# Nanobody edits against a Verrucomicrobiota PIN domain-containing protein

Target sequence: MRLLDSNVVIYATQPSNAWLRGDMLSQPFAISQATRVEVLGWHRITPEDLRDLETFLEAGILLSITDAIADRAMRLRQEKKMSLGDAFIAATALEFDCELVTRNTDDYKHIAGLRLLNPFDQMPAALS

Starting nanobody, numbered sequentially along the chain: QVQLVESGGGSVQAGGSLRLSCAASGSGSGILAMAWFRQAPGKGREGVAVIFINPYYSDAVKGRFTISQDNAKNTLYLQMNSLKPEDTAMYYCAAPLSLSSSGDGLPEEAYDYWGQGTQVTVSS

The predicted pose of the binder on its target:
């Protein structure tokens, strides 16, 4: 199962990225509660953007931040400097055995056992 | 740290078109939204266009300007059509830190990374 980071959720919801939205919807996907808070909690979010994001996220599986995920995120941050959001997303992917979908694979390469997918490697916009 | 570099500014006659570009480089994992601002001489900096999910425009430019981005290249664009002398300004590309940062506040205060600006001059 694929776990989407915050940037991939945003990109897939943008009208100009219908190809990416189609690819994400073609297989089961999940998001962390941390991602939901980060994306839907932006203080400048418009009603239209909120509706579009909620519509996309309804197609996915929402994964709770469990005590096991929090413990793992804590250990990941002890091993190397990571943002709180990145640590929760990585810990969620490890605990649920997900492939983490992100454009920023370099931010996660140090984490043993974490599978990474950059969706732009599959369908690069460079064709345009 | 993120660096933003604008290009594409210049001088055109009223009714003309220009396309601005903003190349973002550095660690970009926390960039969720991007915006264009402008500052005319003797005026404050004002928002022109922002893109998070859907594009949003100021009333002054709606219907004439189009914001877009190439997410694979991490590049933001502003297509400016039907230019008017009142569009003359220094144009800035801006981006916030990640939404997990302390980015609360007024429109300018919500943006942490700024480019150097590119000058647009529209003659009548």
């Amino acid at each position: 199962m694929r776990l989407l980071d915050s940037n991939v959720v945003i990109y897939a919801t943008q009208p100009s990225n219908a190809w990416l939205r189609g690819d994400m919807l073609s297989q089961p996907f999940a998001i962390s509660q941390a991602t939901r808070v980060e994306v839907l909690g932006w203080h400048r979010i418009t009603p239209e953007d909120l509706r579009d994001l909620e519509t996309f996220l309804e197609a996915g599986i929402l994964l709770s931040i469990t005590d096991a995920i929090a413990d793992r995120a804590m250990r990941l941050r002890q091993e190397k400097k990571m943002s709180l959001g990145d640590a929760f997303i990585a810990a969620t992917a490890l605990e649920f055995d997900c492939e983490l979908v992100t454009r920023n694979t370099d931010d996660y390469k140090h984490i043993a056992g974490l599978r990474l997918l950059n969706p732009f490697d599959q369908m690069p916009a460079a064709l345009s | 740290q993120v660096q933003l570099v604008e290009s594409g500014g210049g001088s055109v006659q009223a009714g003309g078109s220009l396309r601005l570009s903003c190349a973002a480089s550095g660690s970009g994992s926390g960039i969720l939204a991007m915006a264009w601002f402008r500052q005319a001489p003797g005026k404050g900096r004002e928002g022109v266009a922002v893109i998070f999910i859907n594009p949003y425009y100021s009333d002054a430019v709606k219907g004439r300007f189009t914001i877009s981005q190439d997410n694979a290249k991490n590049t933001l664009y502003l297509q400016m059509n039907s230019l008017k002398p009142e569009d003359t300004a220094m144009y800035y590309c801006a981006a916030p830190l990640s939404l997990s940062s302390s980015g609360d506040g007024l429109p300018e205060e919500a943006y942490d990374y700024w480019g150097q600006g590119t000058q647009v001059t529209v003659s009548s």

Every structure and binding outcome here is computed, not measured.

## The CDR2 and CDR3 contacts

Q: The first step makes N54F, L99S, S100K and G105L. Binder N54 in CDR2 hydrogen-bonds to target D49 and D52. In CDR3, L99 rests on target E38 and W42, while S100 and G105 lack stable contacts. Is this variant predicted to bind more tightly than its parent, the starting design?

A: No, less tightly. It has no reliable modelled placement, so contacts cannot explain the loss.

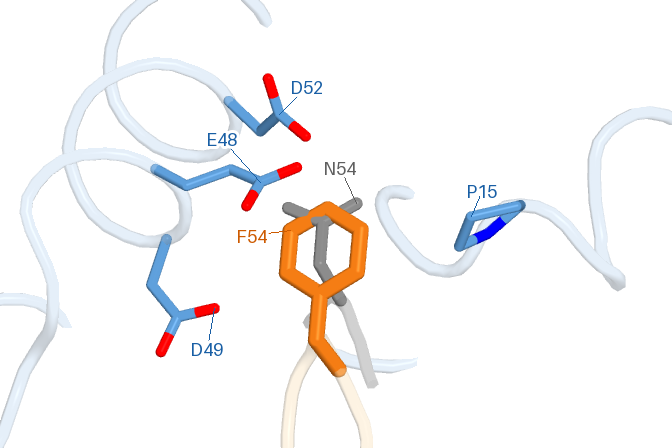
N54F near target E48, D49 and D52, with the old side chain gray, the new one orange and target residues blue. The close-ups each come from a single predicted structure, whose polar contacts are dashed; the description keeps to bonds found in a majority of the models.

Q: S27D, N54D, S98D and L99Y change those same contacting residues, plus binder S27, which grazes target D107, and the unengaged S98. Can I order this without expecting to lose binding?

A: No, predicted binding drops, and the parent stays. The pose is again uncertain, though binder D54 may repel the acidic target patch.

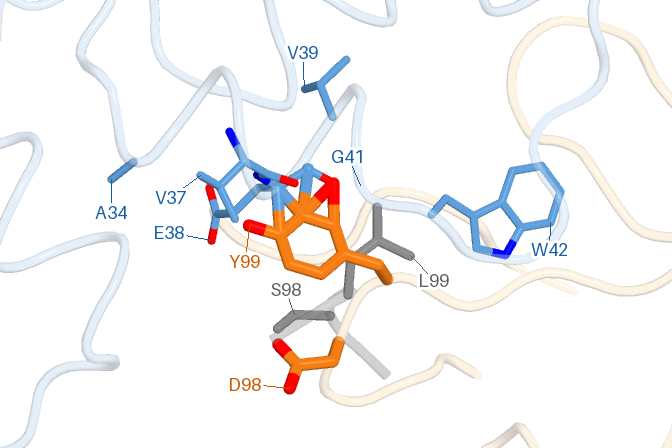
L99Y and S98D near target E38, V39 and W42.

## CDR1 and its neighbouring loops

Q: Binder S29 in CDR1 touches target N104 and hydrogen-bonds to target D107; binder G28 and P96 have no lasting partners. True or false: with G28I, S29G and P96M, predicted binding falls below the parent's.

A: False; it is predicted to bind better and becomes the parent. Binder I28 and G29 brush target R103, and M96 lies against target W42. Added nonpolar contact may help, but no edit earns individual credit.

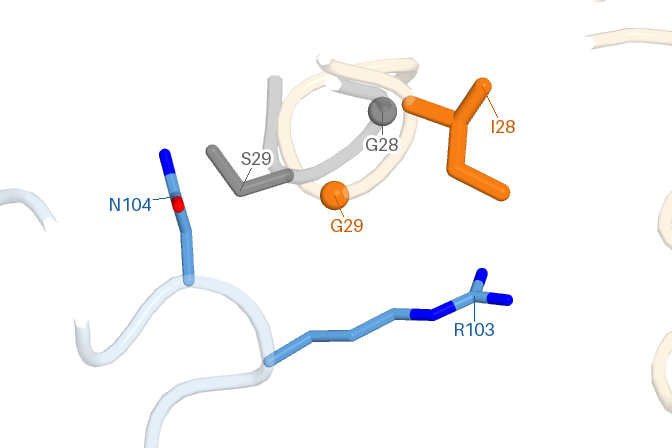
S29G and G28I near target R103 and N104, with the old binder overlaid on the new pose.

Q: Binder L32 contacts target N7 and I10, while binder I53 contacts target I10, T13, D49 and L53. Is L32I with I53V predicted to improve binding, or is it a liability?

A: Neither; it is about neutral in the model, so the parent stays. Binder I32 loses target N7 and V53 loses target I10, while L99 gains target V39, perhaps compensating.

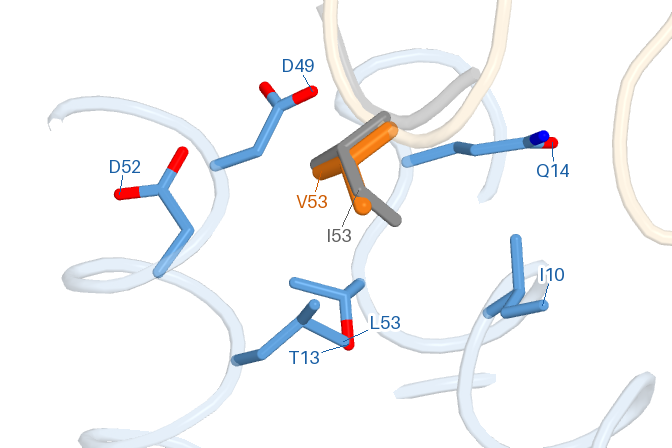
I53V among target I10, T13, D49 and L53.

Q: Binder G103 in CDR3 makes a backbone hydrogen bond to target H43. Relative to the parent, is G103A predicted to be tighter or looser?

A: Neither; predicted affinity roughly matches, and the parent is kept. Alanine only skims target H43 and R44, suggesting the bond contributes little.

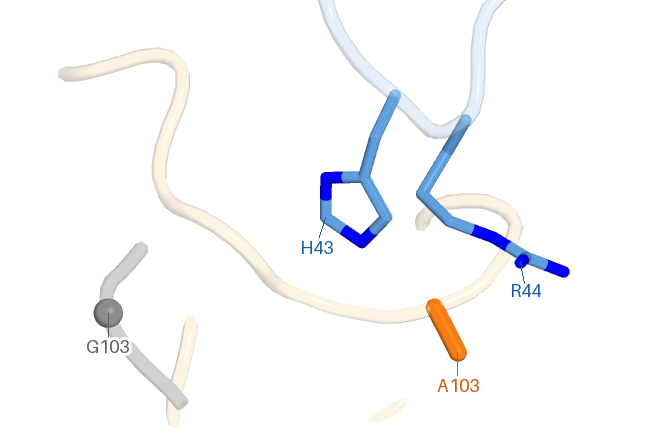
G103A beside target H43 and R44, with the old binder overlaid on the new pose.

Q: L32F enlarges the binder residue on target N7 and I10, and N54H replaces the partner of target D49 and D52. Does this variant bind more tightly than the parent in the model?

A: Yes, it is predicted to, and both edits carry forward. Binder F32 additionally reaches target S6 and E38, probably filling the site better. H54 gains target P15 but loses the side-chain bond to target D49.

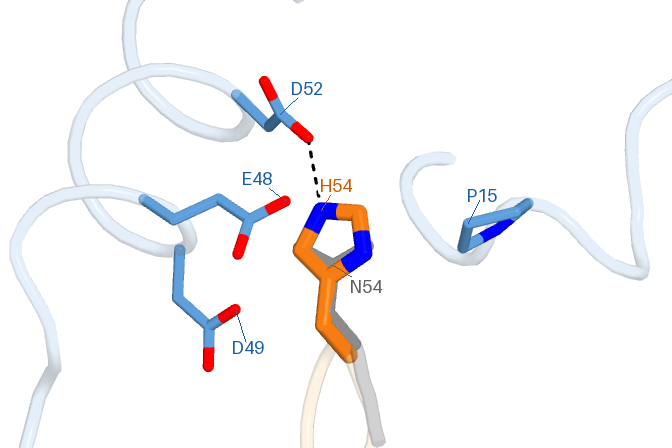
N54H among target P15, E48, D49 and D52.

Q: Binder G30 and I31 make backbone hydrogen bonds to target N7, and binder Y56 bonds to and lies against target T46 and D49. Can I order G30S, I31D and Y56D without expecting weaker binding?

A: No, predicted binding drops, so the parent stands. Binder S30 bonds to target N104 instead, D31 keeps its backbone bonds, and D56 disengages. Losing the tyrosine beside an acidic patch is one plausible cause.

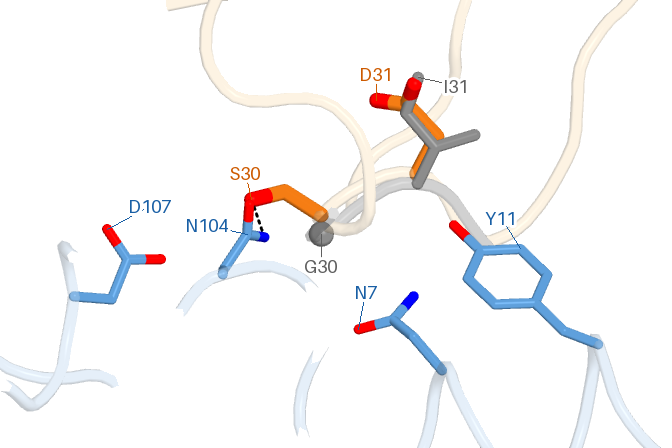
G30S and I31D near target N7, Y11 and N104.

Q: Binder G29 lightly touches target N7, Y11, R103 and N104, and binder I53 sits against target I10 and L53. True or false: with G29T and I53L, predicted binding falls short of the parent's.

A: True, by a large predicted margin, and both edits are dropped. No dependable pose emerges; crowding at either site is only a guess.

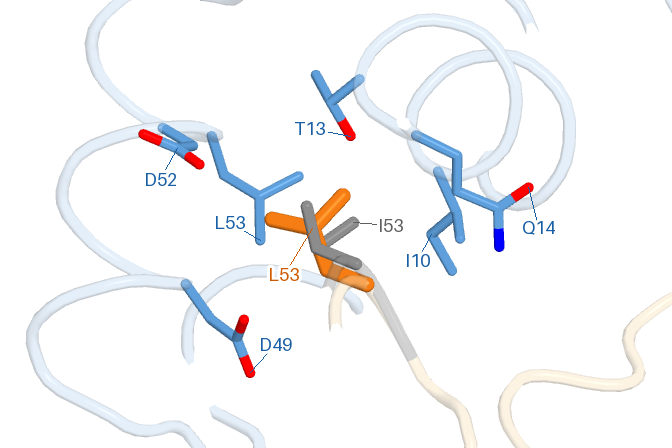
I53L among target I10, T13, D49 and L53.

Q: Binder H54 contacts target P15, E48, D49 and D52. Is the reversal H54N expected to improve binding, or is it a liability?

A: It improves predicted binding and gives the new parent. Asparagine restores the side-chain bond to target D49, the likely benefit. This design differs from the third step's only by L32F, which isolates phenylalanine as a gain too.

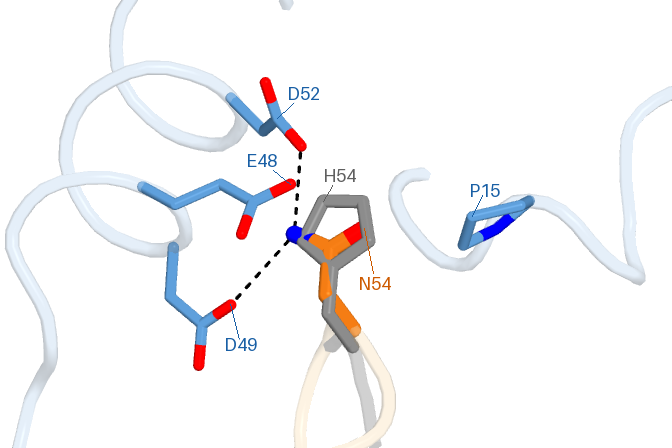
H54N among target P15, E48, D49 and D52.

Q: Binder G30 bonds to target N7, F32 covers target S6, N7, I10 and E38, I53 also meets target I10, and P107 grazes target R44. Is a variant with G30S, F32I, I53V and P107E predicted to be tighter or looser than the parent?

A: Far looser in the model, so it is set aside. Binder I32 retains only target I10, V53 loses that contact, and E107 finds no partner. Binder residues 30 and 31 lose their backbone bonds to target N7, although G29 gains one. CDR1 probably seats less well.

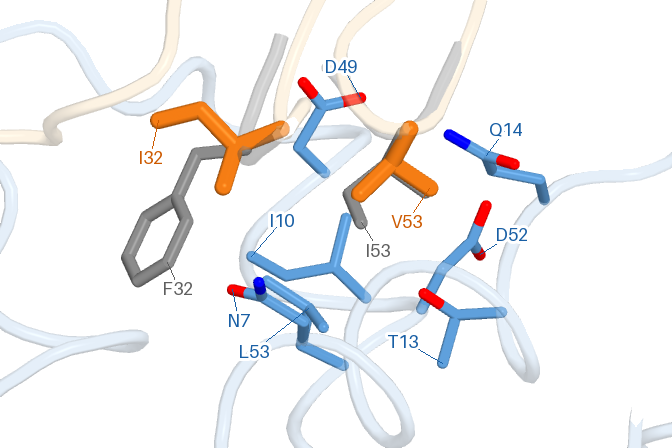
I53V and F32I near target N7, I10 and L53.

Q: Binder I28 now rests on target R103 and makes a backbone hydrogen bond to target Y11. Is I28D predicted to bind more tightly than the parent?

A: No, far less tightly, so I28 stays. Aspartate merely brushes target N104, and binder G29 also loses its bond to target Y11. Nonpolar packing along the arginine may hold this loop in place.

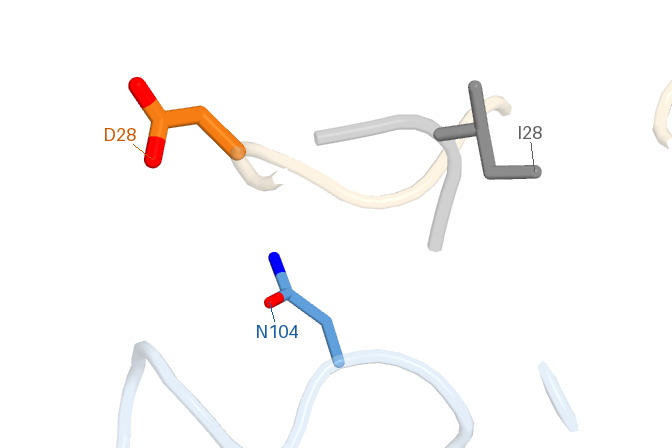
I28D near target N104, with the old binder overlaid on the new pose.

Q: Binder S27 is unengaged, G29 bonds to target Y11, I51 grazes target Q14, and L99 covers target E38, V39 and W42. Can I order S27Q, G29E, I51V and L99Y without expecting a loss?

A: No, predicted binding falls, and the parent remains. Binder Q27, V51 and Y99 make no stable contacts, while E29 approaches the like-charged target D5. Repulsion and lost leucine packing could both contribute.

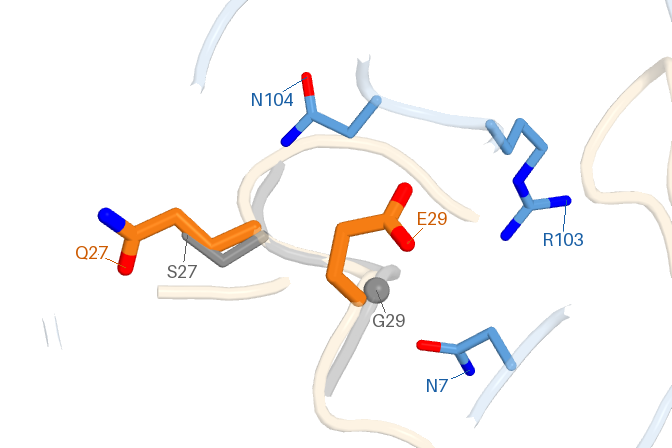
G29E and S27Q near target N7, R103 and N104, with the old binder overlaid on the new pose.

Q: F32I, I53V and P107E again alter the binder's contacts around target I10 and R44, now with L99F beside target W42. True or false: this variant is predicted to bind less well than the parent.

A: True, and it is discarded. Binder F99 keeps leucine's partners, but I32 touches only target I10, and G30 and I31 lose their bonds to target N7. Removing the ring at binder position 32 is again a likely cost.

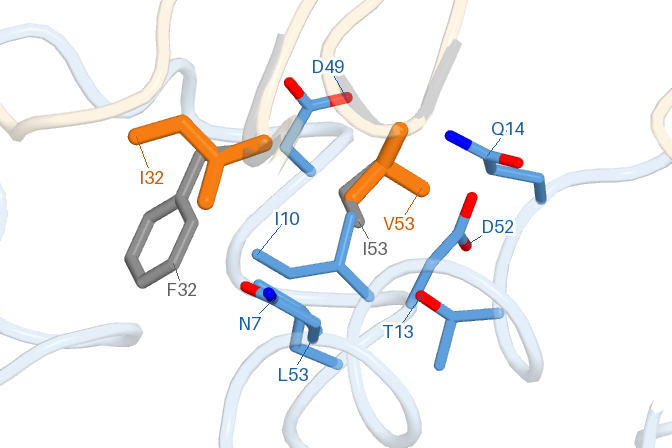
I53V and F32I beside target N7, I10 and T13.

## The rim around target R44 and D107

Q: In CDR3, binder G103 now makes a backbone hydrogen bond to target R44, which P107 grazes; binder S102 and D104 are unengaged. Is combining S102D, G103A, D104G and P107E a predicted improvement or a liability?

A: It improves predicted binding and becomes the parent. Target R44 gains a backbone bond with binder D102 and a salt bridge with binder E107. That glutamate found no partner in earlier steps, so the neighbouring edits may help position it.

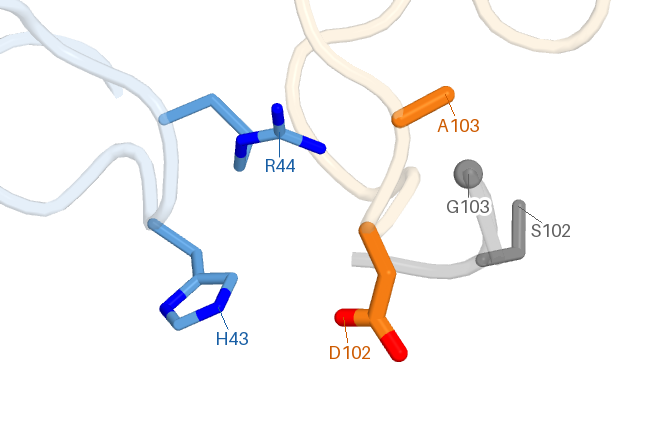
S102D and G103A near target H43 and R44, with the old binder overlaid on the new pose.

Q: Binder G30 bonds to target N7, I53 meets target I10 and L53, S58 is unengaged, and G105 skims target W42. Should G30K, I53V, S58G and G105L give a tighter or looser modelled binder than the parent?

A: Tighter, as predicted by the model, and all four carry forward. Binder K30 keeps the backbone bond, lies along target N104 and forms a salt bridge with target D107. Binder L105 settles against target W42. These additions probably outweigh V53 losing target I10; G58 remains unengaged.

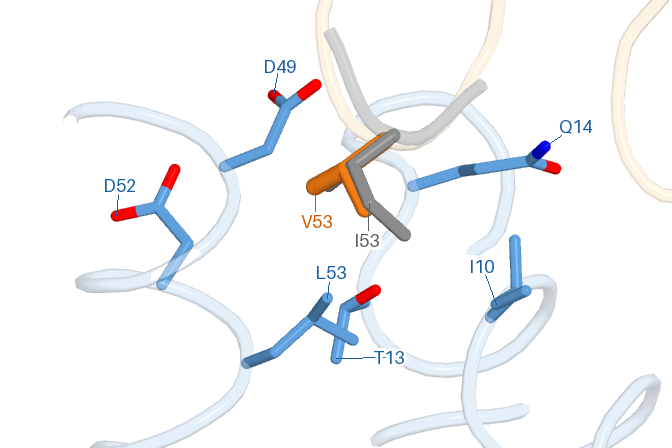
I53V among target I10, T13, D49 and L53.

## The whole interface

That step gives the best design, predicted to bind far better than the start: QVQLVESGGGSVQAGGSLRLSCAASGSIGKIFAMAWFRQAPGKGREGVAVIFVNPYYGDAVKGRFTISQDNAKNTLYLQMNSLKPEDTAMYYCAAMLSLSSDAGLLEEEAYDYWGQGTQVTVSS

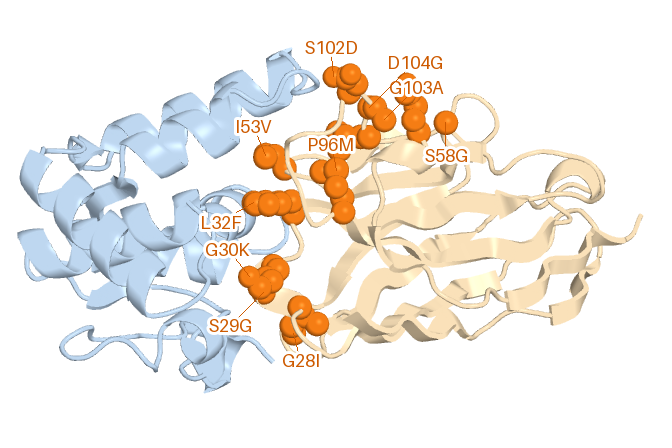
The final complex, with the target pale blue, the binder pale orange and side chains that differ from the start as orange spheres.

The predictions favor a CDR1 whose backbone bonds to target N7 and Y11, flanked by nonpolar I28 and aromatic F32. In CDR2, they favor a neutral hydrogen-bond donor, N54, facing target D49 and D52. These three side chains have the clearest support. Binder F52 and Y56 add aromatic packing, and position 53 accommodates isoleucine or valine.

Grouped edits suggest surrounding target W42 with nonpolar binder residues M96, L99 and L105. They also favor complementary charges: binder E107 against target R44, and binder K30 against target D107.

The predictions argue against aspartate at binder position 28. Less certainly, because the edits came in groups, they disfavor enlarging binder G29, replacing F32, Y56 or L99, and placing acids beside target D5 or D49.